A cysteine, flanked by prolines and acidic side chains, sits in the middle of this mostly helical site on a bacterial HD/PDEase domain-containing protein. The binder was a nanobody. Every structure here was predicted, and every outcome was computed from those models rather than measured.

Target: MDFGCAAYCPYAEQCVGDLPPELLAQKEDLLKDRVAIEMKRYFKNDFKRIGHASRVARYAERIGKKEKGNPAVVLAAAYLHDIGIHEAENKHGSTAAEFQETEGPPIAKSILVKLGAKEELIDEVCDIIAHHHHPRSGDSINFKIVYDSDLLENLDEKQKKKPMATEKLRGIIAKSFLTESGREMANEVLLGT

Starting nanobody: QVQLVESGGGLVQAGGSLKVSCAASGRNSFLPLMAWFRQAPGKEREFVSGIRFSGKAKYADSVKGRFTISRDNTKNTVSLQMDSLKPEDTAVYYCAASRYSSKNSYEPENYDYWGQGTQVTVSS

Computed backbone of the complex, before any changes:
Amino acid sequence: MDFGCAAYCPYAEQCVGDLPPELLAQKEDLLKDRVAIEMKRYFKNDFKRIGHASRVARYAERIGKKEKGNPAVVLAAAYLHDIGIHEAENKHGSTAAEFQETEGPPIAKSILVKLGAKEELIDEVCDIIAHHHHPRSGDSINFKIVYDSDLLENLDEKQKKKPMATEKLRGIIAKSFLTESGREMANEVLLGT
Amino acid sequence: QVQLVESGGGLVQAGGSLKVSCAASGRNSFLPLMAWFRQAPGKEREFVSGIRFSGKAKYADSVKGRFTISRDNTKNTVSLQMDSLKPEDTAVYYCAASRYSSKNSYEPENYDYWGQGTQVTVSS
Repeated sequence: MDFGCAAYCPYAEQCVGDLPPELLAQKEDLLKDRVAIEMKRYFKNDFKRIGHASRVARYAERIGKKEKGNPAVVLAAAYLHDIGIHEAENKHGSTAAEFQETEGPPIAKSILVKLGAKEELIDEVCDIIAHHHHPRSGDSINFKIVYDSDLLENLDEKQKKKPMATEKLRGIIAKSFLTESGREMANEVLLGT
Repeated sequence: QVQLVESGGGLVQAGGSLKVSCAASGRNSFLPLMAWFRQAPGKEREFVSGIRFSGKAKYADSVKGRFTISRDNTKNTVSLQMDSLKPEDTAVYYCAASRYSSKNSYEPENYDYWGQGTQVTVSS
């Protein structure tokens, strides 16, 4: 019985619930890596989108630790948040947020199902993707982490192209970030403080 | 706004089967939770079955094993296959949808959008 789980069992799915806590944590780490691989496969040679998603995921990991988010949810959502961009362009002629938010969740679900993610994770990740540009009252800490991480990456990219005045940037950081850790990281990354 | 339109209701003999369907249309049509409720005359609207974007489904005890809910996320449709129908299943069946994944499926108050209903009548 105990000898048939995970590595030793042709029915590994039946055995997953018996895994020691340290092996379950390892499995959750593998999920994030597998999601990153599937995101890269989906975007193919769109290195801009791959790079953006990867940098957002790195911010999300750091902010998420401090905010005590769910790493599996946060990192999957961060890697997949822009997965709808190609379909938005193909179907609607636009990558506007509304179309990305419409097209992303079915693609993200397909990927997460393929990887064997739990239904609760799929539902939360898809909900985050569906609203990742439009915060709502009552959004979870996991949503807020991903939102702040994407905002930080977008601001960093913008600052490198066309820097805004320091005082304007301070106002944006104070007003637009949803978590304290997100604001702290934005100050560090964008302002060196 | 999302509009929900039911179809497929009708008259069926006890022991028979019927399928009702609901199509969602409109902007911002991500619907993390869709459900069927029913209301018999003189009774309150009651939960029948709900299904989440992931495909996770829940059923009222009175229909479990007889009804099967499914959804097509690309078309934003939800269907309810009703087998082994009983006269007590006679009701108007309403499609409902929530914009929030965090809501439980059982409470009518958790649903933002409602269809106009389709009649299901099960004769003896």

Numbering is sequential along each chain, not an antibody scheme. Substituted residues are always the binder's, and the residues they contact are the target's. The reference is the best design so far.

## Trial 1

Arg27 to His, Phe30 to Lys and Phe53 to Tyr came together. In CDR1, Arg27 had paired with Glu98, and Phe30 lay against Pro105, Cys126, Asp127, Ala130 and His131. In CDR2, Phe53 covered Pro105, Pro106, Lys109 and Cys126. Predicted binding dropped sharply, and the variant could not be placed reliably. Burying lysine's charge on a partly nonpolar patch may have contributed.

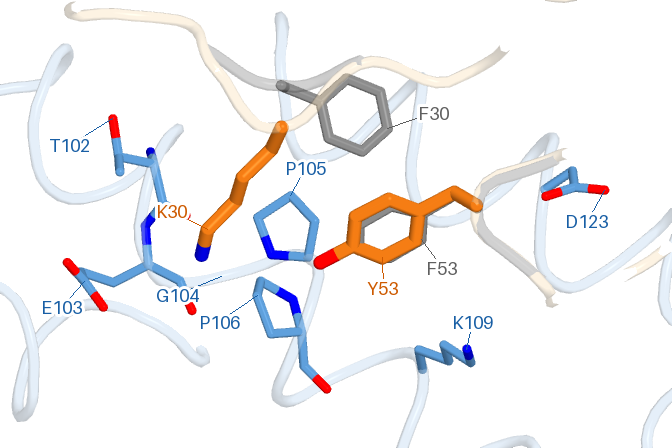
Phe53 to Tyr and Phe30 to Lys overlaid on the earlier pose near Pro105, Pro106 and Lys109, with old side chains gray, new ones orange and target residues blue. The close-ups each come from a single predicted structure, whose polar contacts are dashed; only those that persist from model to model count as bonds in the text.

## Trial 2

Next came Phe30 to Tyr, Gly55 to Asp and Ser102 to Tyr. Phe30 occupied the Cys126 patch, Gly55 grazed Lys109 and Glu119, and Ser102 in CDR3 had no steady partner. The set was likely a wash. Tyr30 added a hydrogen bond to Asp127's backbone and Asp55 paired with Lys109, but Tyr102 found nothing, and the binder's Ser101 lost its hydrogen bond to Asp127.

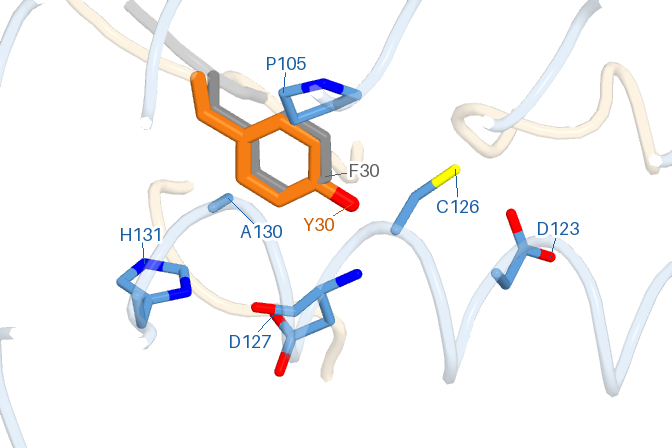
Phe30 to Tyr beside the target's Pro105, Cys126 and Asp127.

## Trial 3

Phe30 to Tyr and Gly55 to Asp were repeated on the starting design, leaving Ser102 alone. The pair appeared to favor binding and became the reference. The same hydrogen bond and salt bridge formed, plausibly explaining the gain. Tyr102 had apparently cancelled it in that background, for reasons the contacts did not show.

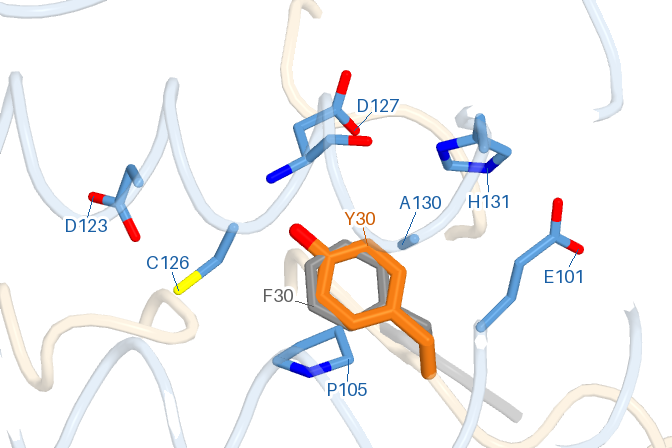
Phe30 to Tyr among the target's Pro105, Asp127, Ala130 and His131.

## Trial 4

Tyr30 to Arg replaced the ring on Pro105 and Ala130, while Arg52 to His shortened a CDR2 side chain resting on Asp123. The pair was predicted to destabilize the complex severely, and no trustworthy arrangement emerged. As with lysine, a flexible cation may have suited position 30 poorly, though His52 could share the blame.

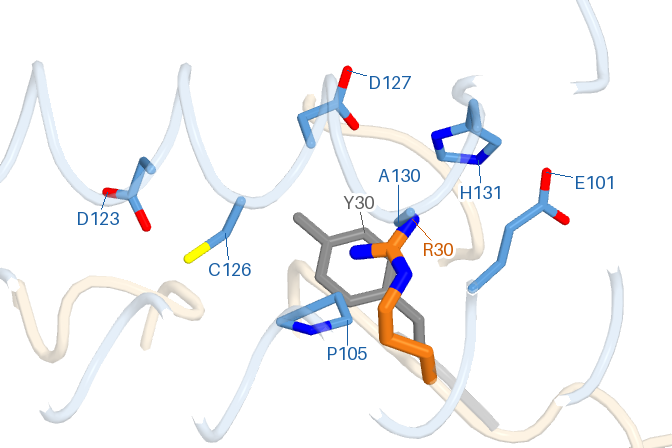
Tyr30 to Arg overlaid on the earlier pose near the target's Pro105, Cys126 and Asp127.

## Trial 5

Arg27 to Tyr removed the partner of Glu98, and Ser29 to Asn changed a residue without steady contacts. One would expect this variant to bind about as tightly as the reference. Tyr27 only brushed Thr102, while Asn29 leaned on it and hydrogen-bonded to Glu103. Either the salt bridge mattered little or new contacts offset its loss.

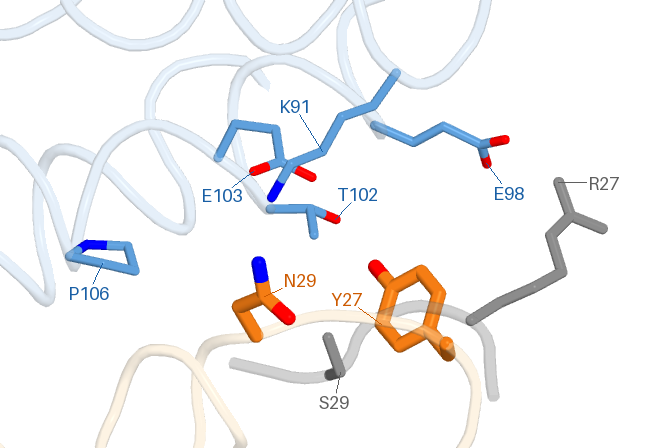
Ser29 to Asn and Arg27 to Tyr near the target's Glu98, Thr102 and Glu103.

## Trial 6

Asn28 to His and Ser101 to His followed. Asn28 had skimmed Glu98 and Thr102, and Ser101 had rested on Asp127. Binding was predicted to strengthen, making this the reference. His28 settled against Thr102, while His101 reached Glu124 and hydrogen-bonded to Asp127. The larger side chains probably filled out the interface, though neither was tested alone.

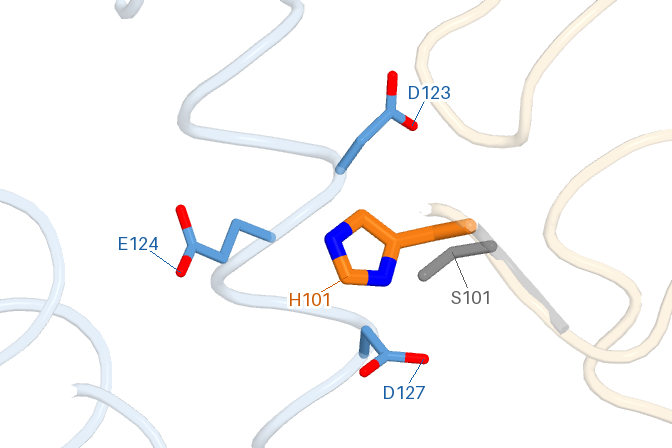
Ser101 to His beside the target's Asp123, Glu124 and Asp127.

## Trial 7

Phe53 to Tyr added a hydroxyl to the ring on the two prolines, and Asp55 to Leu removed the acid paired with Lys109. Modelled binding fell steeply. Tyr53 kept most contacts but lost Pro106, and Leu55 hardly reached Lys109. Leucine cannot offset a lysine's charge, making the missing salt bridge a plausible cause.

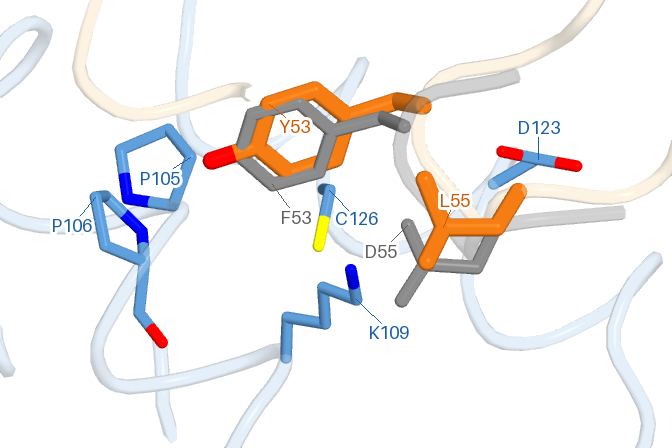
Phe53 to Tyr and Asp55 to Leu near the target's Pro105, Pro106 and Lys109.

## Trial 8

Arg52 to Lys altered the contact with Asp123. Phe53 to Ile replaced the ring on the prolines, at a position whose backbone hydrogen-bonded to Lys109 and Asp123. This was likely a major setback. Lys52 still met Asp123, but Ile53 touched only Asp123 and Cys126 and lost both backbone bonds. A short, branched side chain probably could not span the patch.

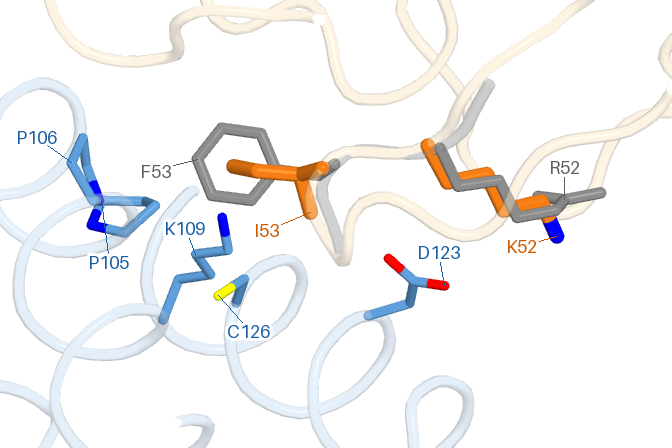
Phe53 to Ile and Arg52 to Lys near the target's Pro105, Asp123 and Cys126.

## Trial 9

Arg52 to Leu, Asp55 to Tyr and His101 to Phe changed the partners of Asp123, Lys109 and Glu124/Asp127, respectively. Together they appeared to disfavor binding strongly. Leu52 stayed on Asp123 and Phe101 met Asp123 and Asp127, but Tyr55 made only glancing contact with Lys109. Removing two charges that complemented the target was the likeliest cost.

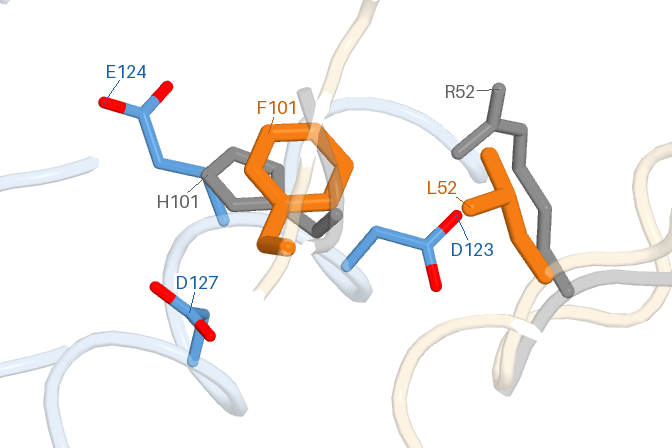
His101 to Phe and Arg52 to Leu near the target's Asp123, Glu124 and Asp127.

## Trial 10

Arg52 to Tyr, Phe53 to Tyr and Ser54 to Val changed three neighbors that all contacted Asp123. Ser54 also touched Glu119 and Ile122. The computed result was a much less stable complex, with no dependable binding position. Valine lacks serine's hydroxyl for bonding to Asp123, but the three effects could not be separated.

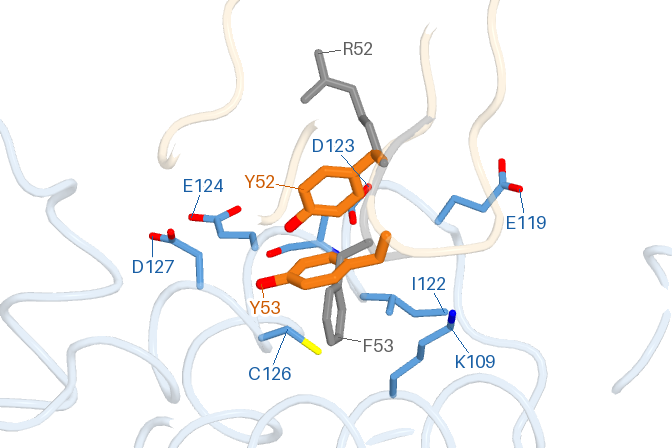
Phe53 to Tyr and Arg52 to Tyr overlaid on the earlier pose near the target's Lys109, Asp123 and Cys126.

## Trial 11

Tyr100 to Arg changed a CDR3 residue then lacking steady contacts, and His101 to Leu replaced the ring on Glu124 and Asp127. Expected affinity matched the reference. Arg100 hydrogen-bonded to Ser137's backbone but sat near the like-charged Arg136, perhaps an even trade. Leu101 touched Asp123 and Asp127, suggesting histidine's hydrogen bond was dispensable.

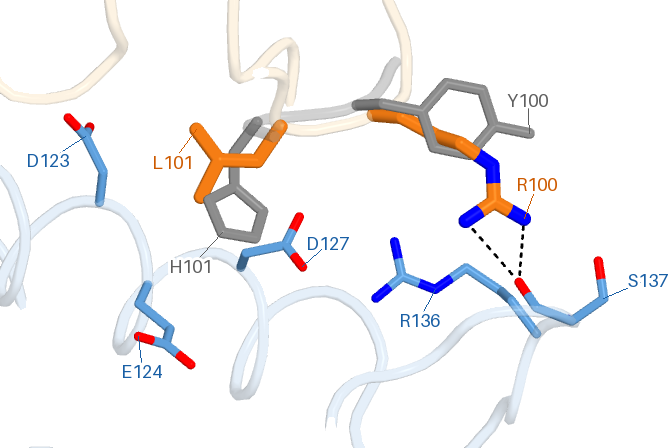
His101 to Leu and Tyr100 to Arg near the target's Asp127, Arg136 and Ser137.

## Trial 12

Tyr30 to Phe and His101 to Ala each removed a group hydrogen-bonded to Asp127, while Lys56 to Arg changed the residue touching Glu119 and paired with Glu120. Predicted binding persisted about unchanged. Phe30 kept most of its patch and Ala101 still touched Asp127. Arg56 formed salt bridges with both Glu120 and Asp123, possibly making up for the lost bonds.

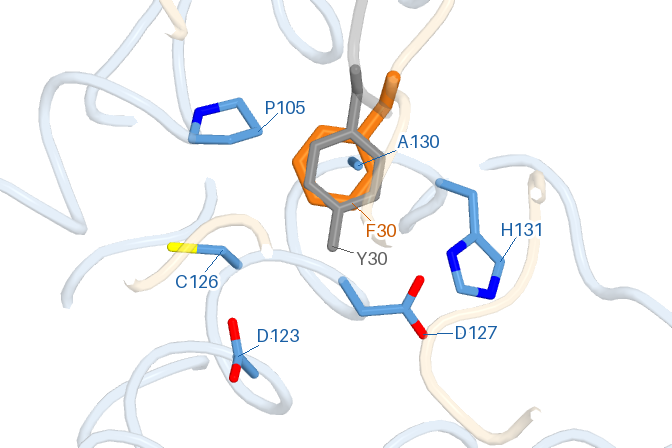
Tyr30 to Phe beside the target's Pro105, Cys126 and Asp127.

## Trial 13

Arg27 to Leu changed a residue with no steady partner in this reference, and His101 to Tyr enlarged the ring on Glu124 and Asp127. Modelled binding stayed level. Leu27 found no partner either, while Tyr101 lay across Asp123, Glu124 and Asp127 without a hydrogen bond. Both positions seemed permissive.

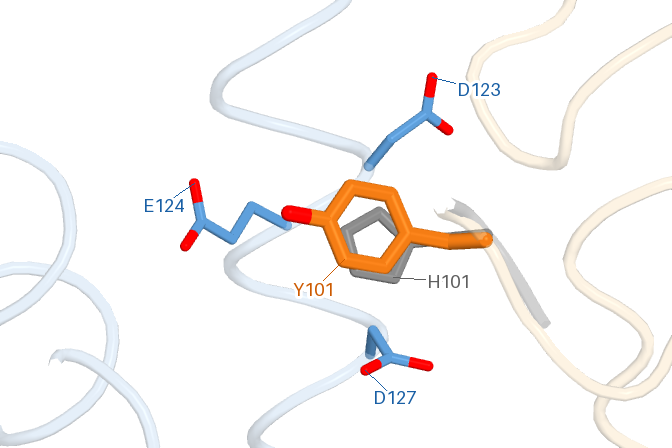
His101 to Tyr beside the target's Asp123, Glu124 and Asp127.

## Trial 14

Phe53 to Ile again replaced the ring on the prolines, now with Asp55 to Glu lengthening the partner of Lys109. The pair was likely a heavy setback. Glu55 preserved the salt bridge, whereas Ile53 again lost the prolines and both backbone bonds. That repetition pointed to isoleucine as the main problem.

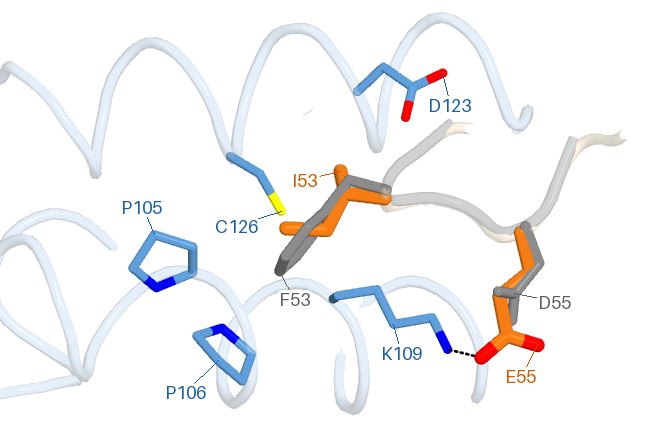
Phe53 to Ile and Asp55 to Glu near the target's Pro105, Lys109 and Cys126.

## Trial 15

Arg27 to Leu, at the unengaged position, accompanied Phe53 to Tyr on the proline patch. The combination appeared binding-neutral in the prediction. Tyr53 lost Pro106 but kept Pro105, Lys109, Cys126 and both backbone bonds. Either ring therefore seemed acceptable, implicating Asp55 to Leu in trial 7.

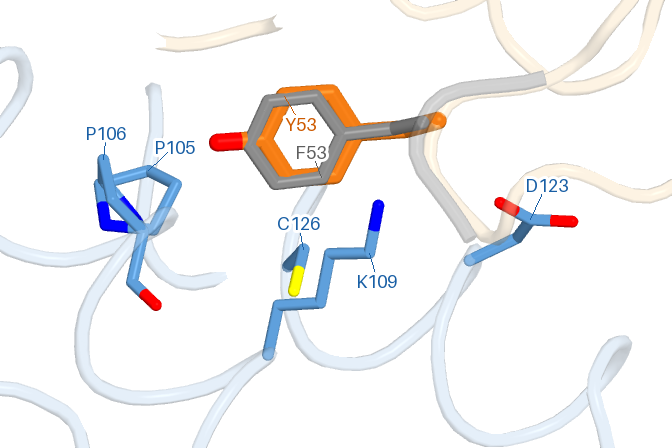
Phe53 to Tyr among the target's Pro105, Pro106, Lys109 and Cys126.

## Trial 16

Pro32 to Ala, Met34 to Gln and Ser102 to Tyr changed three residues without steady target contacts. They were predicted to stabilize the complex and were carried forward. Ala32 grazed Asp127, Gln34 made no lasting contact, and Tyr102 now hydrogen-bonded to Arg136. The binder's Arg99 gained a backbone bond to His131, although its framework Arg71 approached the like-charged Lys109. Since Tyr102 had not helped earlier, the CDR1 substitutions may have let the loops resettle.

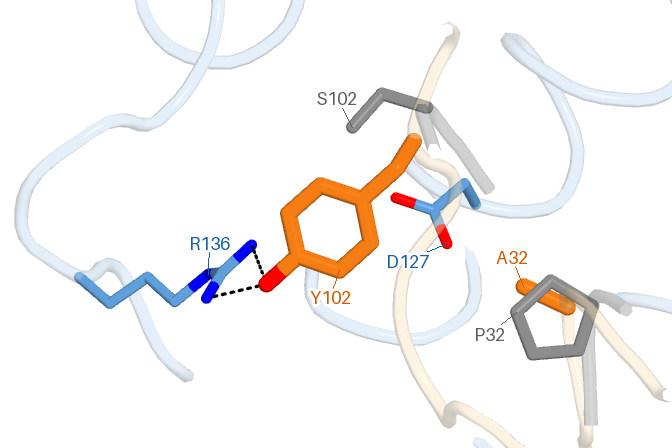
Ser102 to Tyr and Pro32 to Ala near the target's Asp127 and Arg136.

## Trial 17

Tyr30 to Phe removed the hydroxyl bonded to Asp127. Arg99 to Lys and Tyr100 to Asp changed two residues lying on His131, with Tyr100 also against Arg136. One would expect this variant to bind more weakly. Phe30 kept its patch, but Lys99 made only faint contacts, Asp100 none, and the binder's Tyr102 let go of Arg136. The loosened CDR3 probably cost more than the hydroxyl.

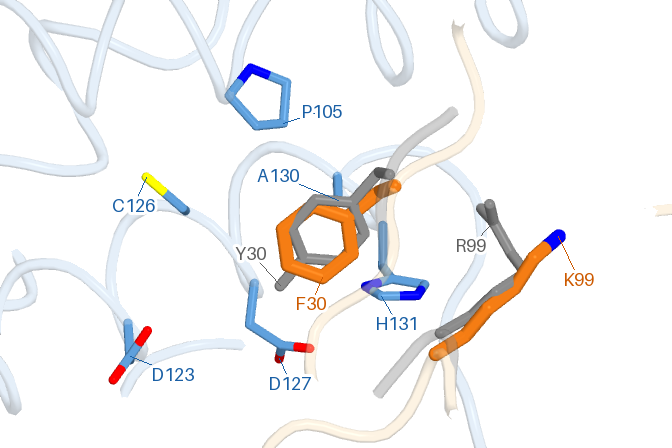
Tyr30 to Phe and Arg99 to Lys near the target's Asp127, Ala130 and His131.

The best design came from trial 16 and was predicted to bind far better than the start, with a confidently modelled interface. It carried Asn28 to His, Phe30 to Tyr, Pro32 to Ala, Met34 to Gln, Gly55 to Asp, Ser101 to His and Ser102 to Tyr.

Final nanobody: QVQLVESGGGLVQAGGSLKVSCAASGRHSYLALQAWFRQAPGKEREFVSGIRFSDKAKYADSVKGRFTISRDNTKNTVSLQMDSLKPEDTAVYYCAASRYHYKNSYEPENYDYWGQGTQVTVSS

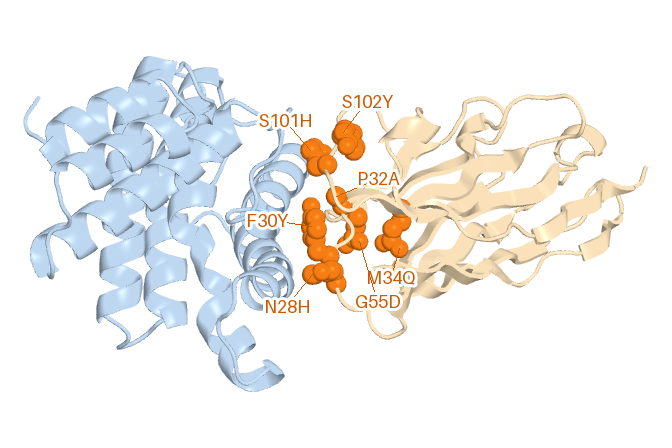
The final complex, with the target pale blue, the binder pale orange and side chains that differ from the start as orange spheres.

The predictions favored two aromatic anchors around the target's Pro105 and Cys126: Tyr or Phe at binder position 30, with the hydroxyl able to bond to Asp127, and Phe or Tyr at 53. Nearby, they favored an acid at binder position 55 for Lys109 and a cation at 56 for Glu120. They also favored keeping the binder's Arg52 and Ser54 against Asp123, though neither was changed alone. In CDR3, the binder's Arg99, Tyr100 and Tyr102 appeared to suit His131 and Arg136, while positions 27 and 101 tolerated variety. The choices to avoid, all inferred from combined substitutions, were a cation at 30, isoleucine at 53, a bulky uncharged residue at 55, and Lys99 with Asp100.